The binder covered a largely helical surface of the chromosome partitioning protein ParB from Bacillota, where aromatic and sulfur-containing side chains lay among charged ones, next to loops rich in acidic residues. It was a 93-residue minibinder that met this surface with its first two helices and a loop.

Target sequence: MNLSDTKLKELQPSQFYISAKKLEDIERWINPSDFSNFEPIPVKQLDGKLVMTDGHTRAVAAIKAGLDHVPLVWDKDELDWDMYRACVNACQEQSVLSPEDLLMRIVSEEDYKEKWDKWCDAMQAEIIRNRK

Starting binder sequence: SEEELARRRRALELYEQLKQRMGPLFTFPVRRAMRAVVDGLDGDDEAIVAGLDPEDAELMRRIIAAFRRYNRSGSEADLDELEALVREFLDRP

Folding the sequences together gives this model.
């Protein structure tokens, strides 16, 4: 698979809310004509899908700026696949199937903590508990 | 400005080097907590140090504080301090 040919809309998110605060900060920096300062979006293959492992906020910023493509990079980190699979499944259950689906999921910092961070904490605790 | 963008690139490179150095200790909660530090957001800073021995944990706490100072100031001096601390962490056995 050639990452340079992959469109943003082809990526499966692993996060289902976007912090409005972080989005505002990123929108001050994004330049649709010059990607030299765009942190590439890390991706990895999971169950036949190309999954975003980070960079959801800057992906949303890019979509709002009208971009089809941004720099992508293969995520080389050692990932906890049980946890990332749970994140992807949760996105899919909520019909978050591409970064465009996050446009209606831009929320306040309070809602981000209540709806995303707390969900992550609970998911992590459950997975770790089940491993014992 | 171009100078601000260059400093942002330096900070992201230091973050990537920390990720590589931590290796298996860069677990799902650590990854999320470190990203919050890099992005200047509230997060669980103690999750980052929980798996580190005491000397590494103390140095990492100094790195986290330096990252947060840089995020507030944007200054070259704060970034230089951050870089020095990261280099010290990378050089540990």
């Amino acid at each position: 698979m050639n990452l340079s040919d992959t469109k943003l809309k082809e990526l499966q998110p692993s996060q289902f809310y976007i912090s409005a605060k972080k989005l505002e900060d990123i929108e001050r920096w994004i330049n649709p004509s010059d990607f030299s300062n765009f942190e590439p979006i890390p991706v990895k293959q999971l169950d036949g899908k190309l999954v975003m492992t980070d960079g959801h906020t800057r992906a949303v910023a890019a979509i709002k700026a009208g971009l089809d493509h941004v720099p992508l990079v293969w995520d080389k980190d050692e990932l906890d696949w049980d946890m990332y699979r749970a994140c992807v499944n949760a996105c899919q259950e909520q019909s978050v199937l591409s970064p465009e689906d996050l446009l209606m999921r831009i929320v306040s910092e309070e809602d981000y903590k209540e709806k995303w961070d707390k969900w992550c904490d609970a998911m992590q605790a459950e997975i770790i508990r089940n491993r014992k | 400005s171009e100078e601000e963008l260059a400093r942002r690139r330096r900070a992201l490179e230091l973050y990537e080097q920390l990720k590589q150095r931590m290796g298996p200790l860069f677990t799902f909660p650590v990854r999320r907590a470190m990203r919050a530090v890099v992005d200047g957001l509230d997060g669980d800073d103690e999750a980052i140090v929980a798996g580190l021995d005491p000397e590494d944990a103390e140095l990492m706490r100094r790195i986290i504080a330096a990252f947060r100072r840089y995020n507030r100031s944007g200054s070259e001096a704060d970034l230089d301090e951050l870089e020095a601390l990261v280099r010290e962490f990378l050089d540990r056995p």

All structures and binding changes here were computational predictions, not experimental observations. Each variant was built on the best design so far, called the incumbent, and its replacements were carried forward only if it took that place.

## Variant 1: F28W+R32E

Against the starting design, F28W+R32E was predicted to make a much poorer binder. On the binder's second helix, F28 had nestled among target M83, Y84, C87, M123 and Q124, while R32 had formed salt bridges with target D117 and D121. The variant could not be placed reliably. Tryptophan may have crowded the pocket, and glutamate may have been repelled by the aspartates, but the effects could not be separated.

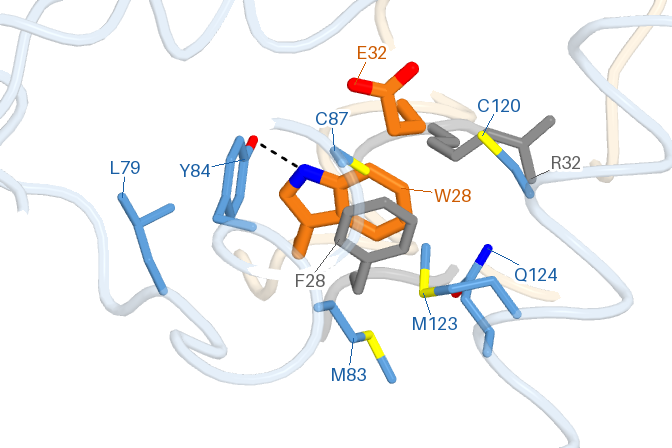
F28W+R32E near target M83, Y84, C87 and M123, with old side chains in gray, new ones in orange and target residues in blue. The close-ups each come from a single predicted structure, whose polar contacts are dashed; the text follows the consensus of the predictions, so the two can differ.

## Variant 2: R9T+R31L+R35H

Modelled engagement of the target by R9T+R31L+R35H waned sharply. Binder R9 had hydrogen-bonded to target N37. Binder R31 had hydrogen-bonded to target T53 and Y84 and paired with D75 and D77, while binder R35 had paired with target E39 and D54. No dependable pose emerged, plausibly because so much positive charge had been withdrawn from an acidic surface.

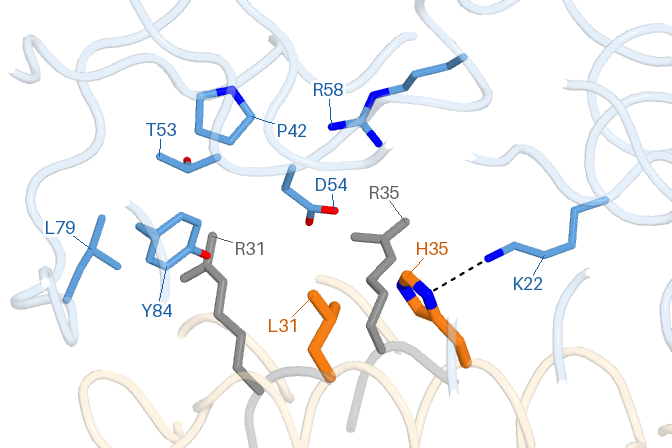
R31L+R35H with target T53, D54, R58 and Y84.

## Variant 3: F28Y+R31S

When F28Y+R31S was introduced, predicted binding declined steeply. The new contacts could not be established. Tyrosine would have brought a hydroxyl into the mostly nonpolar pocket around target M83 and C87, and serine had neither the reach nor the charge that binder R31 used at target D75 and D77. Either could have been responsible.

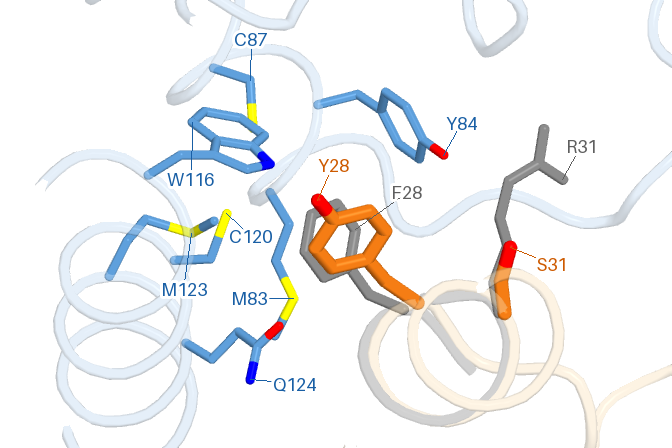
F28Y+R31S laid onto the earlier design's pose, with target M83, Y84, C87 and M123.

## Variant 4: R8H+R9E

For R8H+R9E, computed binding was far lower. These first-helix arginines of the binder had hydrogen-bonded to target N37, with R8 reaching its backbone. The variant's placement was uncertain, but shorter side chains might have fallen short of that residue, and an added negative charge might have suited the neighbourhood of target E39 poorly.

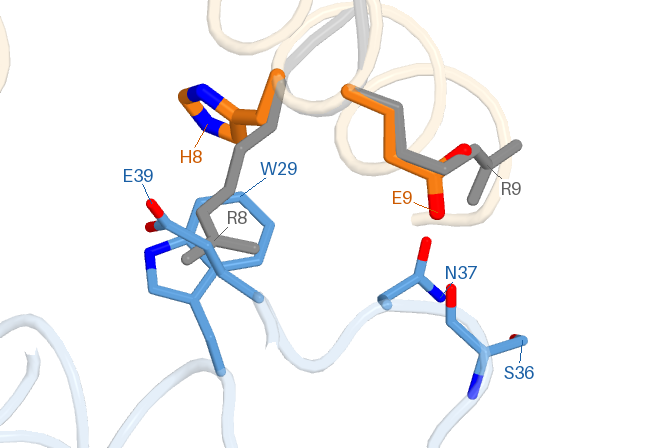
R8H+R9E laid onto the earlier design's pose, with target W29, S36, N37 and E39.

## Variant 5: P29A+L41H

With P29A+L41H, affinity was expected to increase, and the variant became the incumbent. In the binder's loop, L41 had only grazed the target, whereas H41 rested against target K22 and hydrogen-bonded to D25. Binder P29 had leaned on target Q124, and A29 formed a backbone hydrogen bond to it, perhaps because alanine has the amide hydrogen that proline lacks. Binder R31 meanwhile lost its hydrogen bonding to target T53. Either replacement could have helped, and both were carried forward.

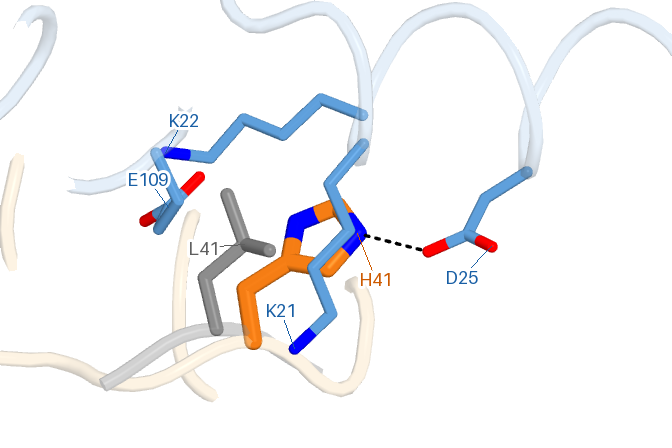
L41H with target K21, K22, D25 and E109.

## Variant 6: H41G

Against the new incumbent, H41G was predicted to leave a poorer binder. Glycine made no lasting contact where histidine had touched target K22 and hydrogen-bonded to D25. This lone replacement suggested that the histidine side chain contributed, although glycine may also have loosened the loop.

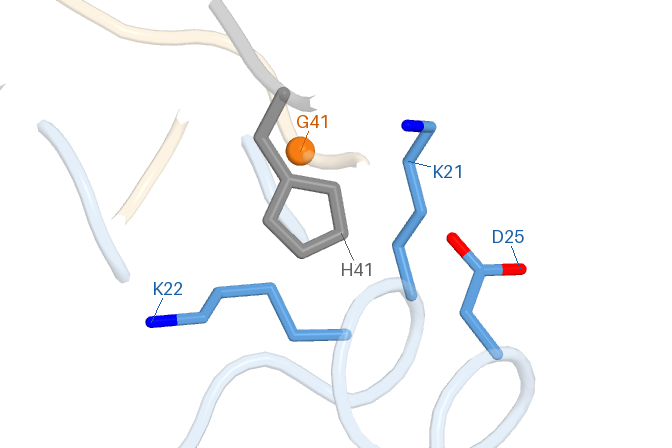
H41G with target K21, K22 and D25.

## Variant 7: R7E+H41L

Engagement by the R7E+H41L variant waned in the model. The restored leucine lay against target K22 but could not hydrogen-bond to D25, which again suggested a role for that polar contact. Binder position 7 had no persistent contact before or after, though an effect of its charge reversal could not be excluded.

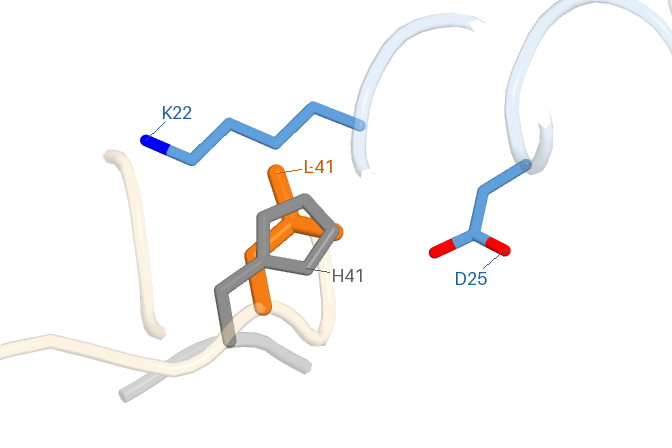
H41L with target K22 and D25.

## Variant 8: L5Y+L12N+R31Y

When L5Y+L12N+R31Y was introduced into the incumbent, computed binding declined greatly. Binder Y5 kept leucine's packing against target W29 and N37, and binder N12 exchanged packing on target E39 for a hydrogen bond. Binder Y31 hydrogen-bonded to target D54 but gave up arginine's salt bridge to D77, while binder R35 lost its bridge to target E39. The new hydrogen bonds apparently could not make up for the disrupted charge pairing, though no replacement was isolated.

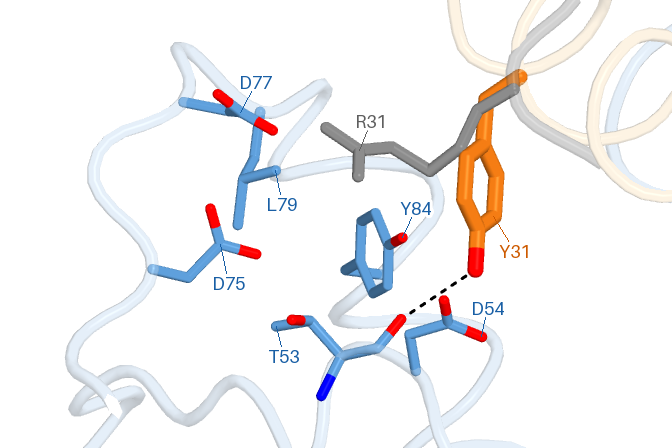
R31Y with target D54, D75, D77 and Y84.

## Variant 9: R32H

For R32H, predicted binding was lower. In the incumbent, arginine had paired with target D117 and lain along C120, whereas histidine merely brushed target Y84. A shorter, mostly neutral side chain seemed unable to supply either the charge or the packing.

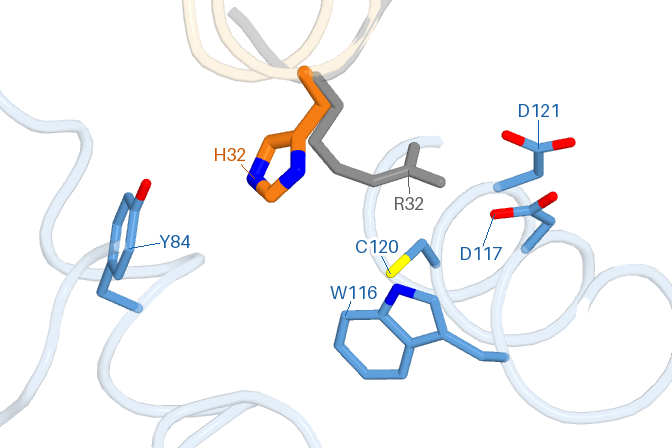
R32H with target Y84, D117 and C120.

## Variant 10: R8L+R35K

With R8L+R35K, affinity was expected to decrease sharply. Binder R8 had rested on target W29 in the incumbent, and leucine scarcely reached it. Binder K35 kept the salt bridge to target D54 but lost the one to E39, and it remained near the like charge of target R58. Arginine's broad guanidinium group may have spanned the acids better than lysine's amine, but the loss at binder position 8 could also have mattered.

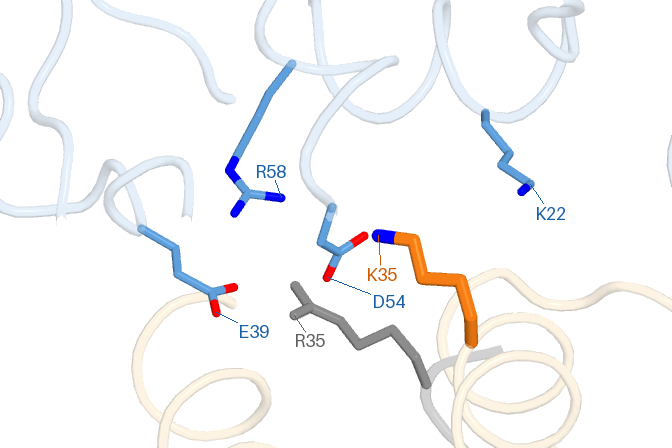
R35K with target E39, D54 and R58.

## Variant 11: R31N

Against the incumbent, R31N was predicted to give a far poorer binder. Arginine had packed against target D77 and formed a salt bridge with it, while asparagine only skimmed target Y84. Packing also disappeared between binder K19 and target D77, and between binder E4 and target W29. With position 31 changed alone, the result pointed to a need for a long, positive side chain, consistent with the variants carrying leucine, serine or tyrosine there.

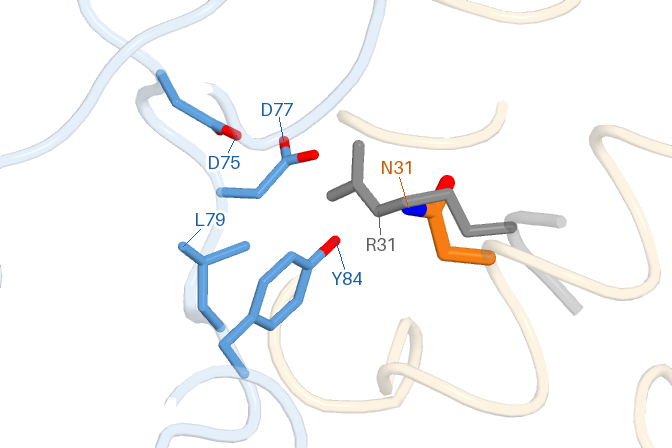
R31N with target D75, D77, L79 and Y84.

## Variant 12: F28V

Modelled engagement by the F28V variant fell away steeply. The incumbent's phenylalanine had sat among target M83, Y84, C87, C120 and M123, and without it no trustworthy pose was found. Valine was probably too small to fill this pocket, so hydrophobic character alone did not seem sufficient.

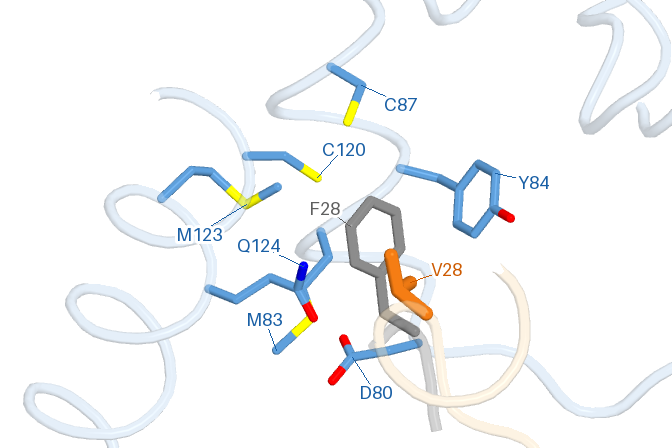
F28V with target M83, Y84, C87, C120 and M123.

## Variant 13: H41K+D42E

When H41K+D42E was introduced, predicted binding declined markedly. Lysine held no stable contact in place of histidine's interactions with target K22 and D25. Binder D42 had formed a salt bridge with target K113, which glutamate hardly touched despite its identical charge. The loop may have depended on exact side-chain geometry, and target K22 may have repelled the new lysine.

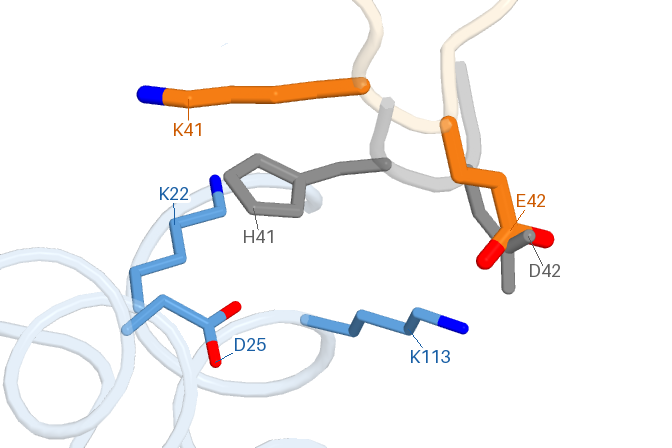
H41K+D42E with target K22, D25 and K113.

## Variant 14: E4K+F28Y+R32Q

For E4K+F28Y+R32Q, computed binding was much lower. Binder E4 had lain against target W29, binder F28 had occupied the nonpolar pocket, and binder R32 had paired with target D117. The variant's pose was too uncertain to reveal a cause. An ill-fitting hydroxyl and a lost positive charge were both plausible, given the earlier variants at binder positions 28 and 32.

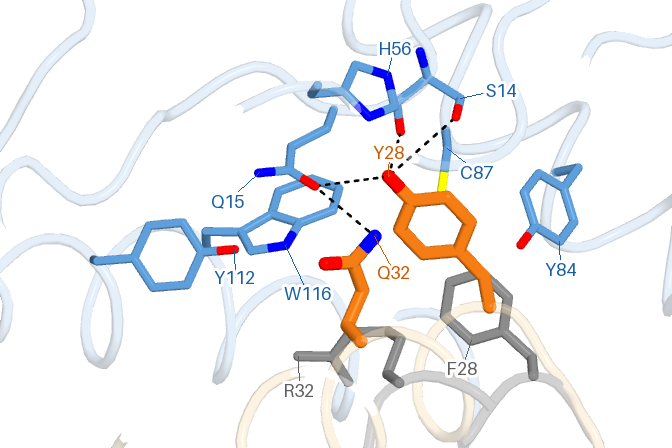
F28Y+R32Q with target Y84, C87, Y112 and W116.

## Variant 15: R35W

With R35W, affinity was expected to decrease. Arginine's salt bridges to target E39 and D54 were gone, and the binder adopted a different pose, in which tryptophan hydrogen-bonded to target D80 and packed against D80, Q124 and I128. The shift suggested that arginine had helped align the binder over the acidic loops.

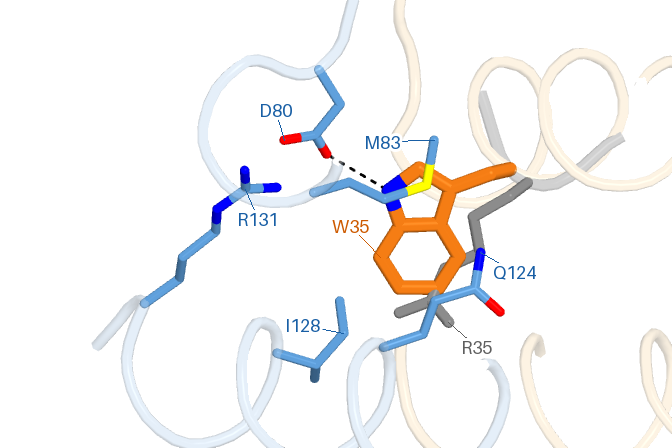
R35W with the old binder laid onto the new pose, showing target D80, Q124 and I128.

## Variant 16: L12I+E16H+G51N

Against the incumbent, L12I+E16H+G51N was predicted to make a better binder. Binder I12 preserved the packing against target E39, and binder H16 gained a hydrogen bond to that residue where E16 had held no lasting contact. Binder position 51 stayed out of the interface, and binder A29 lost its backbone bond to target Q124. Exchanging an acid for a hydrogen-bond donor near a target carboxylate was a plausible explanation, but it was not tested alone. All three replacements passed into the incumbent.

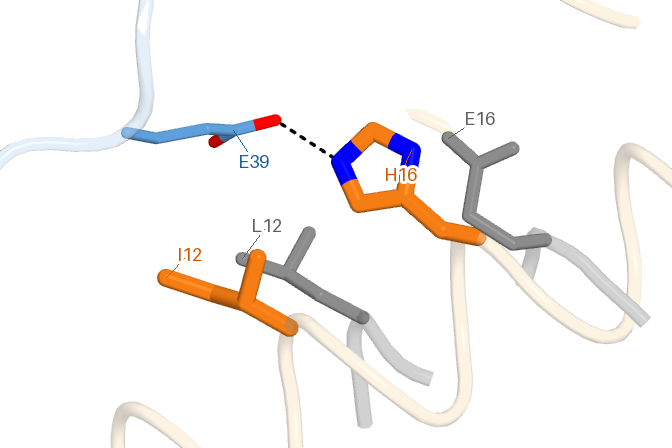
L12I+E16H with target E39.

## Variant 17: F26L

Predicted engagement by the F26L variant intensified, and the replacement was kept. In the loop before the binder's second helix, phenylalanine had made no sustained contact, whereas leucine settled against target D77. Hydrogen bonds returned between binder A29 and target Q124, and between binder R31 and target T53. The smaller side chain may have let the start of the helix seat more closely.

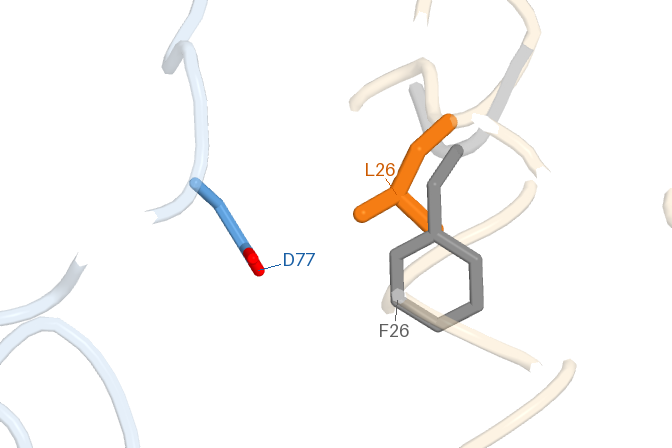
F26L with target D77.

## The final design

The best design overall carried L12I+E16H+F26L+P29A+L41H+G51N. It was predicted to bind far better than the starting design, with a confidently modelled interface.

Final binder sequence: SEEELARRRRAIELYHQLKQRMGPLLTFAVRRAMRAVVDGHDGDDEAIVANLDPEDAELMRRIIAAFRRYNRSGSEADLDELEALVREFLDRP

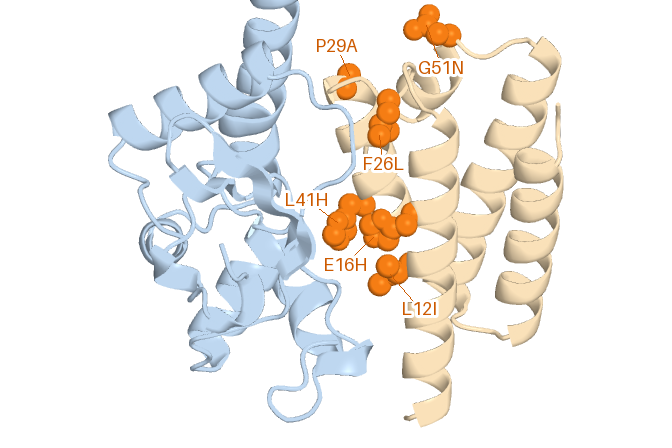
The whole final complex, with the target in pale blue, the binder in pale orange and side chains that differ from the start as orange spheres.

## What the predictions favored

The predictions favored a second helix that combined a hydrophobic anchor with arginines. Binder F28 filled the pocket of target M83, Y84, C87, C120 and M123, while binder R31 reached target D75 and D77 and hydrogen-bonded to T53 and Y84. Replacing either alone caused a large predicted loss. Arginine was also preferred at binder position 32, facing target D117, and at binder position 35, between target E39 and D54.

Around this core, the favored binder offered histidines to target carboxylates, H41 to D25 and, less certainly in its benefit, H16 to E39. It kept an aspartate at position 42 for target K113 and placed a leucine at position 26 against target D77, which binder K19 also engaged. On its first helix, L5, R8 and R9 covered target W29 and N37, and I12 rested on target E39.

The predictions argued against shrinking binder F28, putting neutral residues in place of the second-helix arginines at the interface, or stripping the side chain from H41. Tryptophan or tyrosine at binder position 28, replacements of R8 and R9, and the seemingly conservative R35K and D42E also looked best avoided, although they were tried only alongside other changes.